# Editing a minibinder against a muconolactone Delta-isomerase family protein

The target was a muconolactone Delta-isomerase family protein from *Curtobacterium flaccumfaciens*.

Target sequence: MTTLIVGEIVDPTRVPSLMQEETAALTALRRDGIVGASYRSATAPQYIGFSDVADLDALRAALQQLPFVAQGAMTLRFQQVDAIPFPEDAAA

Starting binder sequence: SEFDKELKSASIEELVELLKEYSDDGEKFLYVAIELKSRFKKAEAEGDIEKAKKLKKIMDDFKDTLEGFGFWAKFVMN

This is the structural model for those sequences.
Amino acid sequence: MTTLIVGEIVDPTRVPSLMQEETAALTALRRDGIVGASYRSATAPQYIGFSDVADLDALRAALQQLPFVAQGAMTLRFQQVDAIPFPEDAAA
Amino acid sequence: SEFDKELKSASIEELVELLKEYSDDGEKFLYVAIELKSRFKKAEAEGDIEKAKKLKKIMDDFKDTLEGFGFWAKFVMN
Repeated sequence: MTTLIVGEIVDPTRVPSLMQEETAALTALRRDGIVGASYRSATAPQYIGFSDVADLDALRAALQQLPFVAQGAMTLRFQQVDAIPFPEDAAA
Repeated sequence: SEFDKELKSASIEELVELLKEYSDDGEKFLYVAIELKSRFKKAEAEGDIEKAKKLKKIMDDFKDTLEGFGFWAKFVMN
């Protein structure tokens, strides 16, 4: 089970003072395996990430501690997803 | 904040000089960049095409500098 995470910057004026702490916190979440593949949107002020953590409540709690989220610079949404079982992937 | 109030009263030319002054202070650099984006959006909404073009060029000129301050700094300009 994979969860799509979208973090949207809703108050950019809170970002400059928090961005070093946010970078450290997100890096720690990735190092600890709580988040996996992570992207910056090219067209919107959004973090886009994926997590294989099965306990969604634990995932939400961990991400709520991110400085951007805790201080109201960013809001989160979560959507559970499954891989599309393309035929060519099964043949490999 | 007092710095934020100072930025709102500055001319575009003064903001560009502040970007140069803060080229190694990512926090202050980003506050100036955010104000410039705000002015760009205002110029677009008012239909001031020449001001919007000027501001877009200024913002394009500093995008690579933003990347040097961490992976969050650049995308808030999107």

Every structure and binding outcome here was predicted from a modeled interface, and none was measured.

## Helix 3 and helix 5

Design 1 carried Ile34Thr in binder helix 3. Modeling suggested that, upon this edit, the binder lost affinity relative to the parent, the best design so far. Ile34 had rested against target Pro12, Thr13 and Pro16, whereas the variant had no reliable pose. Proline rings offer a nonpolar surface, which the smaller, more polar threonine probably covered less well.

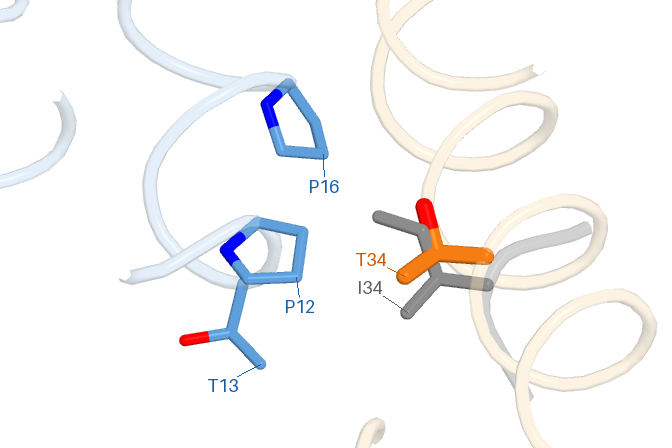
Ile34Thr, with the old side chain in gray, the new one in orange, and target Pro12, Thr13 and Pro16 in blue. These views use one predicted model apiece and draw its polar contacts as dashes; the text follows the consensus of the predictions, so the two can differ.

Design 2 combined Glu27Trp + Phe75Met, which, from what the model said, likely diminished binding. Glu27 in helix 3 had lain against target Pro16 and Ser17, and Phe75 in helix 5 against target Ile9, Arg40, Pro45 and Gln46. The variant could not be placed with confidence, and neither edit could be singled out.

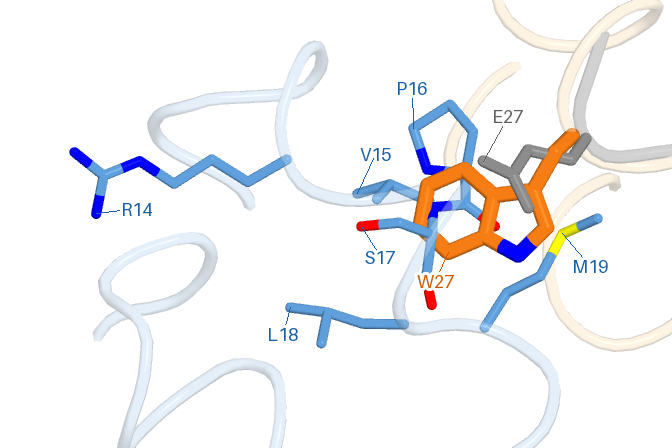
Glu27Trp, overlaid on the parent's pose, beside target residues Arg14 through Met19.

In design 3, grafting Phe75Ile onto the parent greatly improved its predicted grip on the target. Isoleucine kept the contacts with target Arg40, Pro45 and Gln46 but gave up Ile9. Binder Phe71 gained packing with target Leu26, and binder Trp72 with target Met74, although each lost a hydrogen bond and binder Ile34 parted from target Thr13. The compact, branched side chain may have let the neighboring rings settle better against nonpolar surface. This design became the parent.

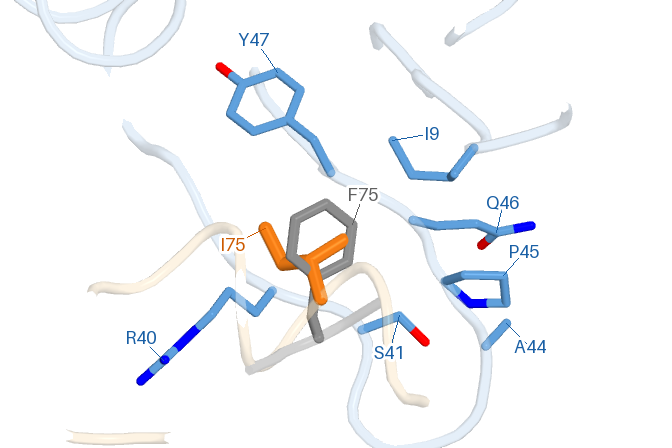
Phe75Ile among target residues including Ile9, Arg40, Pro45 and Gln46.

## The Arg40 edge and helix 1

Design 4 swapped in Lys74Asn and was predicted to bind about equally well. Lys74 in helix 5 had held its positive charge near that of target Arg40. Asparagine removed this pairing and kept the contact, while binder Asn78 gained a hydrogen bond to the backbone of target Ala42. Relieving the repulsion was apparently insufficient, and the parent stayed.

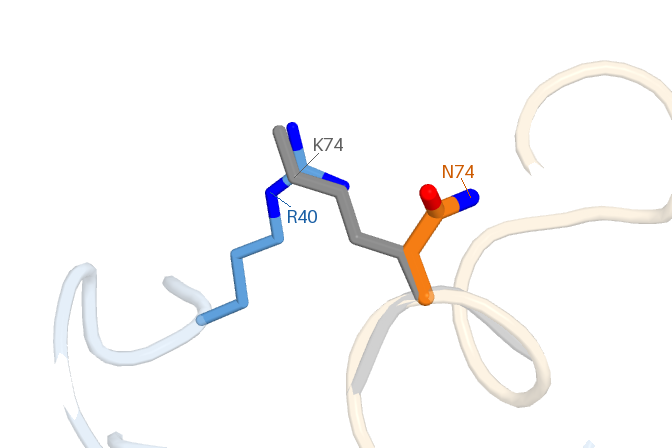
Lys74Asn beside target Arg40.

Design 5 introduced Glu6Lys: computed binding held steady versus the parent. Neither side chain at this helix 1 position made lasting contact with the target, which probably explained why reversing the charge mattered little. The bond from binder Asn78 to target Ala42 appeared again without evident benefit, and the edit was not kept.

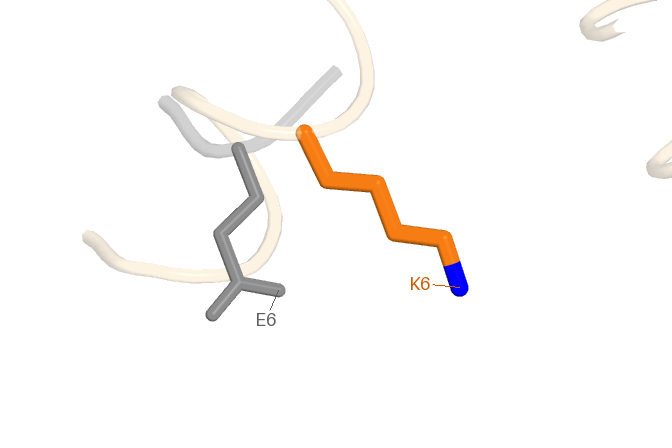
Glu6Lys, with no target residue near enough to draw.

Design 6 carried Ile75Ala, upon which modeling suggested that the binder lost affinity. Alanine still touched target Arg40 but fell short of Pro45 and Gln46, and binder Phe71 came away from target Thr23 and Leu26. New contacts, including one from binder Val76 to target Ile9, did not compensate. The advantage of isoleucine thus seemed to lie in its shape and reach, beyond simply being smaller than phenylalanine.

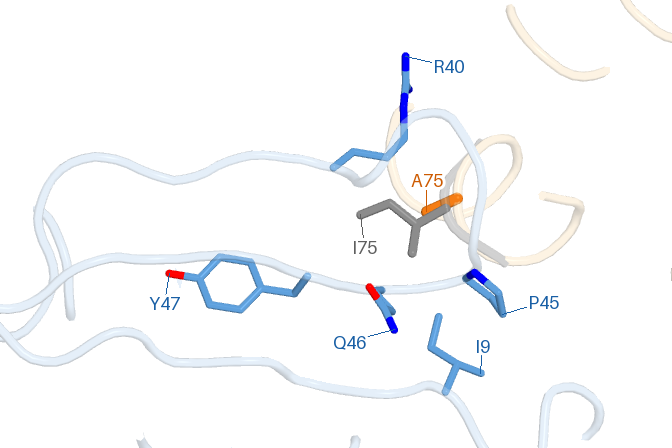
Ile75Ala with target Ile9, Arg40, Pro45, Gln46 and Tyr47.

## The nonpolar faces of helices 3 and 5

Design 7 introduced Ile34Tyr, which according to the model likely diminished binding sharply. Isoleucine had fitted against target Pro12 and Pro16, but no dependable pose emerged with tyrosine. Although aromatic rings often stack well on proline, this site may have lacked room for a long, rigid side chain with a polar tip.

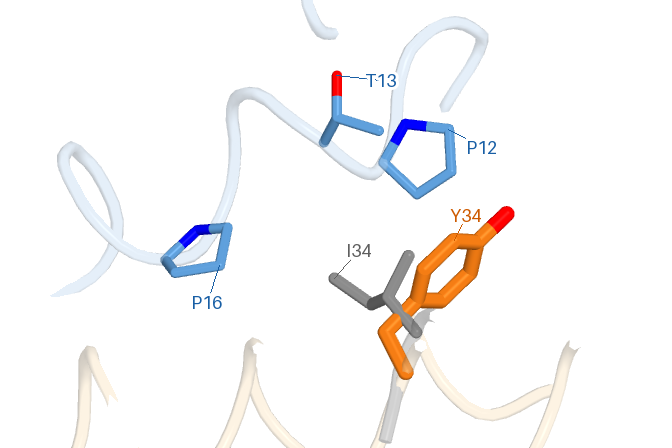
Ile34Tyr beside target Pro12, Thr13 and Pro16.

In design 8, grafting Trp72Lys + Asn78Tyr onto the parent greatly loosened its modeled grip. Trp72 had spanned target Met19, Glu22, Thr23, Leu26, Tyr47, Phe68 and Met74, while the terminal Asn78 had hydrogen-bonded to the backbone of target Ser41 and Ala44. The variant's placement was uncertain. Either a charge in a largely nonpolar pocket or the loss of the small amide could have contributed.

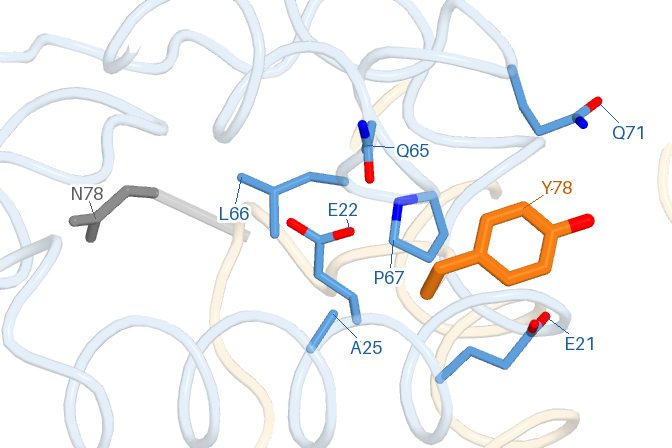
Asn78Tyr, overlaid on the parent's pose, with target residues including Glu21, Glu22, Gln65 and Pro67.

Design 9 swapped in Phe71Glu + Ala73Met, leaving a much weaker predicted binder with no well-defined pose. Phe71 had contacted target Thr23, Leu26 and Arg40, whereas Ala73 had only grazed target Met19. Glutamate can pair with arginine, but it would replace the ring poorly against leucine. Crowding by the added methionine was also possible.

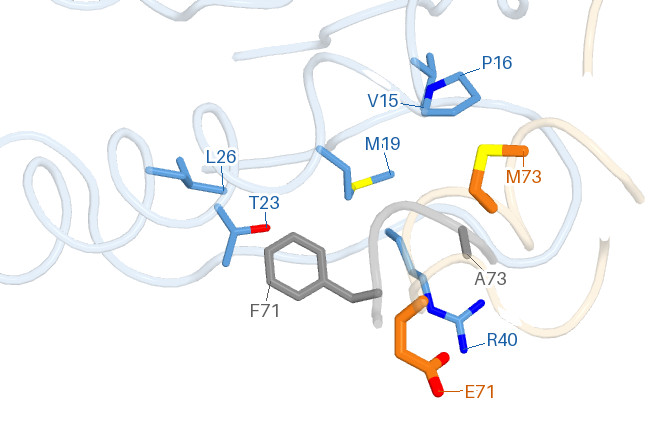
Phe71Glu + Ala73Met among target residues including Met19, Thr23, Leu26 and Arg40.

Design 10 carried Trp72Thr alone, and modeling suggested a large loss of affinity. No trustworthy pose remained. Threonine was presumably far too small to bridge target Met19, Leu26, Tyr47 and Phe68 as the indole ring had done. Unlike design 8, this comparison isolated the importance of the tryptophan.

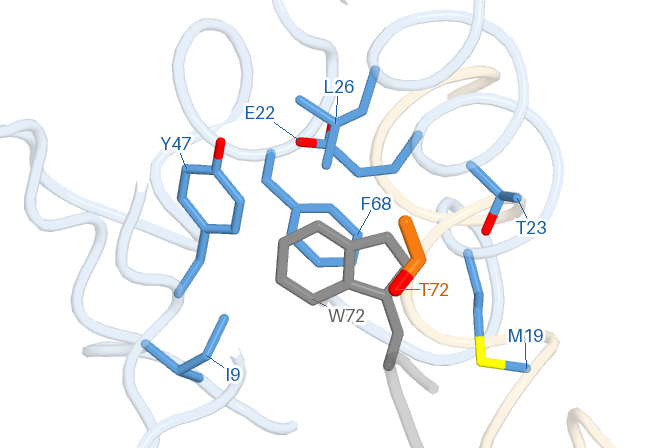
Trp72Thr, overlaid on the parent's pose, among target residues including Met19, Leu26, Tyr47 and Phe68.

Design 11 combined Lys74Val + Val76Ala, which by the model's account likely had little net effect on binding. Val74 touched target Arg40 without bringing a like charge, while Ala76 kept target Val15 but lost Pro12. Binder Trp72 also lost target Met19, and binder Asn78 gained target Pro45. Gains and losses may have canceled, and the parent was retained.

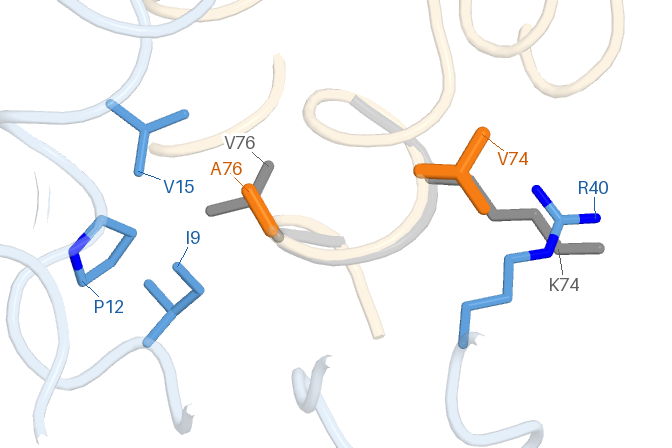
Lys74Val + Val76Ala with target Ile9, Pro12, Val15 and Arg40.

In design 12, grafting on Asp4Gln + Leu30Trp left the predicted grip about unchanged. Position 4 only brushed target Thr13 before and after, and Trp30 covered target Pro16 and Met19 as leucine had. Among the shifts elsewhere, binder Trp72 gained a hydrogen bond to target Thr23 but lost packing there and on Tyr47 and Met74. The larger ring seemed tolerated, but the pair was not carried forward.

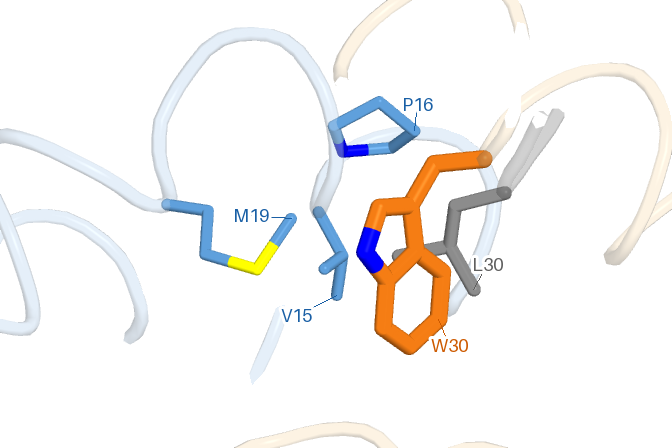
Leu30Trp beside target Val15, Pro16 and Met19.

Design 13 swapped in Ile34Lys + Phe69Leu and was expected to bind far more weakly. Its pose could not be resolved. Phe69 in helix 4 had made only glancing contact with target Met19, so the likelier cause was the charged side chain facing target Pro12 and Pro16. That reading agreed with designs 1 and 7, although the edits were not separated.

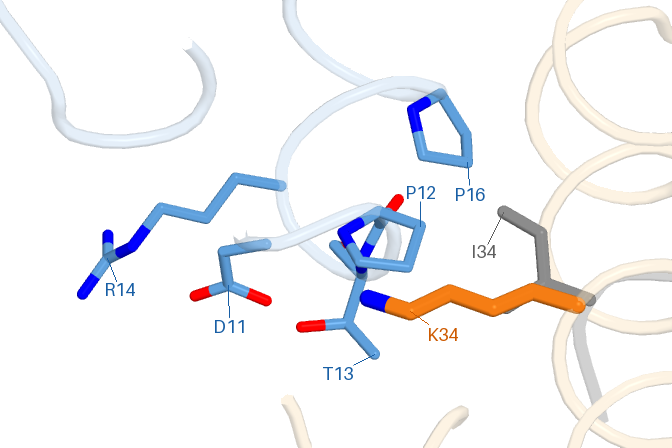
Ile34Lys, overlaid on the parent's pose, with target Asp11, Pro12, Thr13, Arg14 and Pro16.

## Side chains facing target Arg40

Design 14 introduced Phe71Lys: predicted binding deteriorated steeply versus the parent, and no convincing pose was found. The edit removed the ring that had lain against target Thr23 and Leu26 and put a positive charge at a position bordering target Arg40. Both changes plausibly contributed.

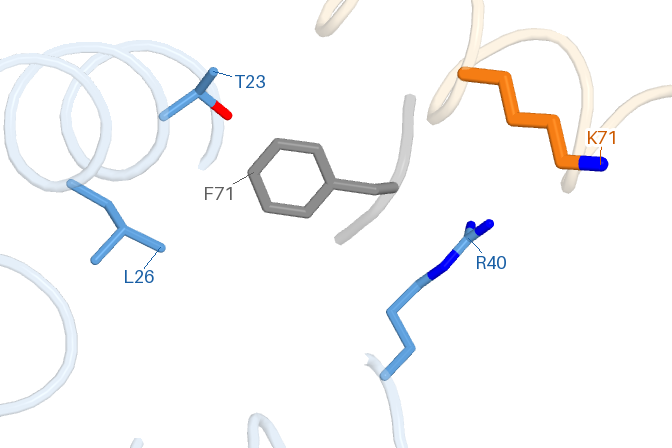
Phe71Lys, overlaid on the parent's pose, with target Thr23, Leu26 and Arg40.

Design 15 carried Lys74Tyr, upon which the modeled binder lost affinity. Like asparagine in design 4, tyrosine removed the charge, touched target Arg40 and was accompanied by the bond from binder Asn78 to target Ala42. The contacts did not explain why it fared worse.

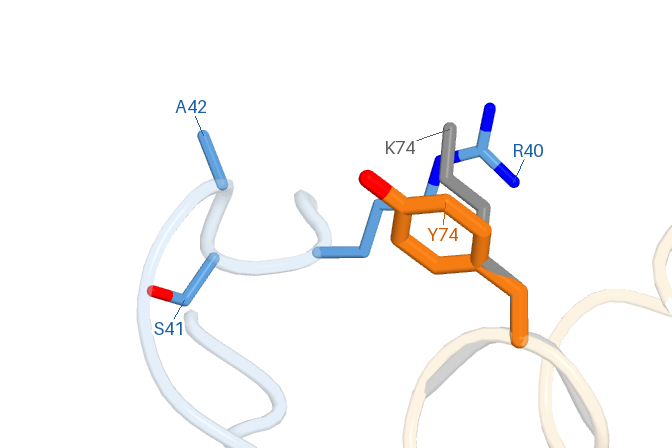
Lys74Tyr beside target Arg40, Ser41 and Ala42.

Design 16 combined Glu21Lys + Lys74Val, which, from what the model said, likely enhanced binding. Binder position 21, in helix 2, had no persistent target contact before or after. Val74 leaned on target Arg40 without repulsion, and binder Asn78 again bonded to target Ala42. A short nonpolar side chain may have suited the arginine's hydrocarbon stem, but valine was never tested alone, so the gain belonged to the pair. This design became the parent.

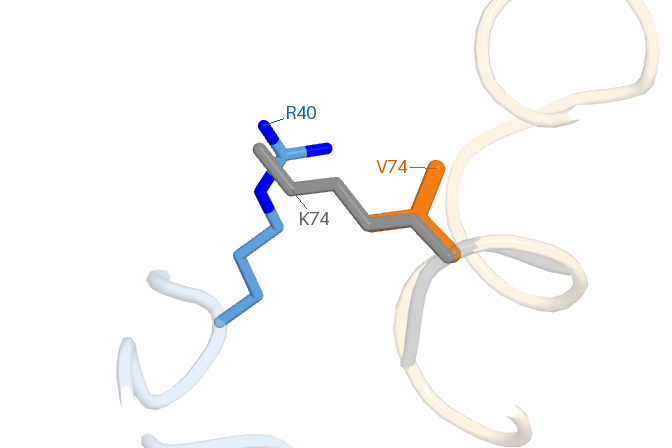
Lys74Val beside target Arg40.

## The outer surface and position 71

In design 17, grafting Lys54Arg onto the new parent left its computed grip essentially unchanged. The edit conserved the charge at a helix 4 position where neither residue steadily engaged the target. It was not retained.

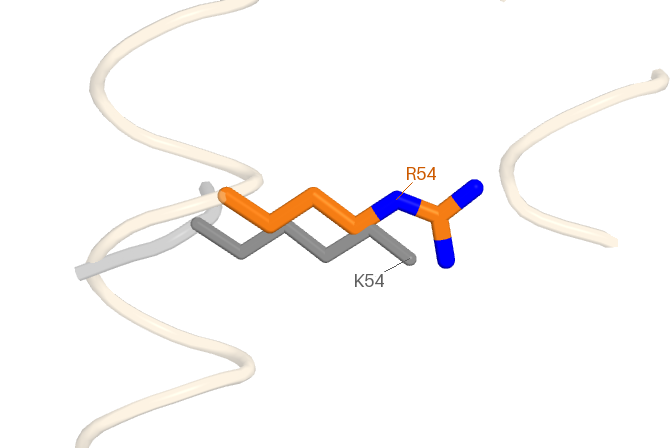
Lys54Arg, with no target residue within drawing distance.

Design 18 swapped in Ser38Ala + Phe71Pro, leaving a weaker predicted binder. Position 38 in helix 3 had no lasting target contact in either form. Pro71 lost the ring's packing against target Thr23 and Leu26 and only skimmed Arg40. Binder Trp72 lost target Ile9 and Met74, and the bond to target Ala42 disappeared. Proline, which is small and restricts the backbone, was the more probable cause.

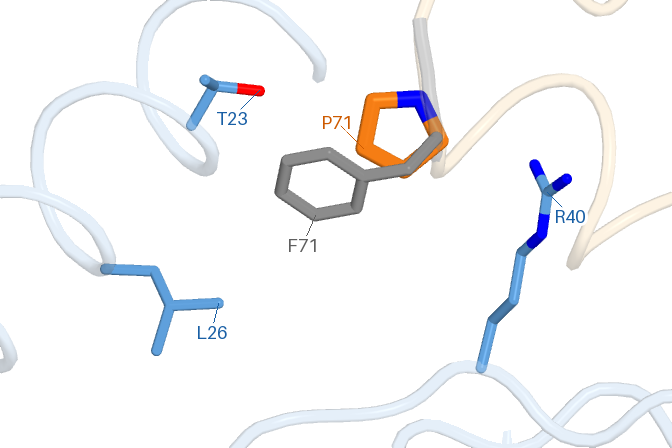
Phe71Pro with target Thr23, Leu26 and Arg40.

Design 19 introduced Asp4Ala: predicted binding improved over the parent, and the edit was kept. Neither residue made steady contact with the target, so the contacts offered no explanation. Alanine favors helices more than aspartate does and might have steadied helix 1.

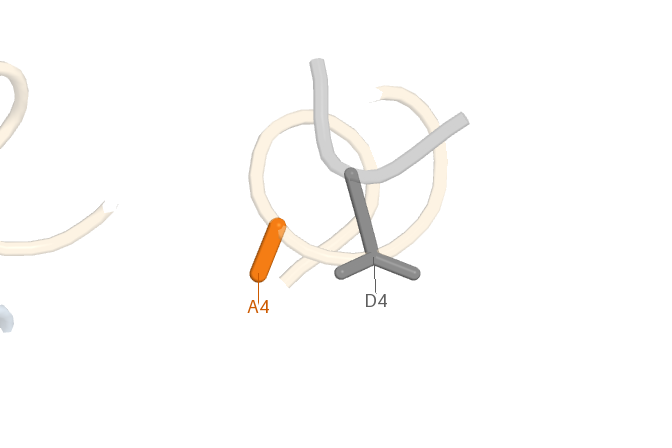
Asp4Ala, with no target residue close enough to show.

## The interface as a whole

Design 19 was the best overall. It carried Asp4Ala + Glu21Lys + Lys74Val + Phe75Ile, had a confidently modeled interface, and was predicted to bind far better than the starting design.

Final binder sequence: SEFAKELKSASIEELVELLKKYSDDGEKFLYVAIELKSRFKKAEAEGDIEKAKKLKKIMDDFKDTLEGFGFWAVIVMN

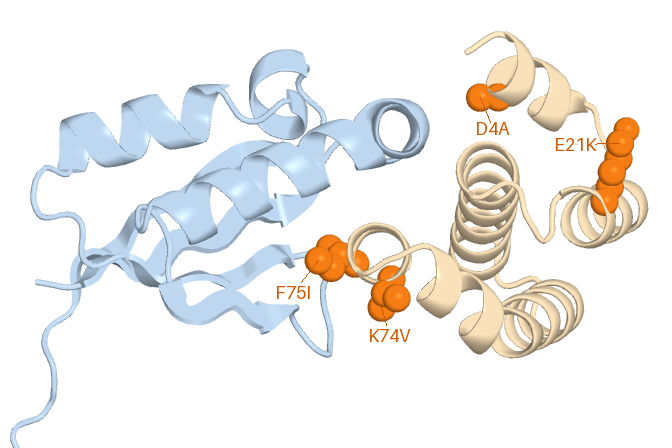
The final complex, with the target in pale blue, the binder in pale orange, and side chains that differ from the start as orange spheres.

The predictions favored a largely nonpolar face built from two binder helices. On helix 5, they favored tryptophan at 72 in the pocket around target Met19, Tyr47 and Phe68, phenylalanine at 71 against target Thr23 and Leu26, and a branched aliphatic residue at 75 long enough to reach target Pro45 and Gln46. Valine at 74, beside target Arg40, was favored in combination with binder Lys21. On helix 3, the preference was for isoleucine at 34 against target Pro12 and Pro16, while position 30 appeared to accept more bulk. Binder Glu27, Tyr31 and Val76 added packing, and Asn78 supplied hydrogen bonds to the backbone of a target loop.

The predictions disfavored shrinking Trp72 or Ile75, placing tyrosine at 74, and every design that put a charge or proline at 71 or a polar, charged or bulky residue at 34.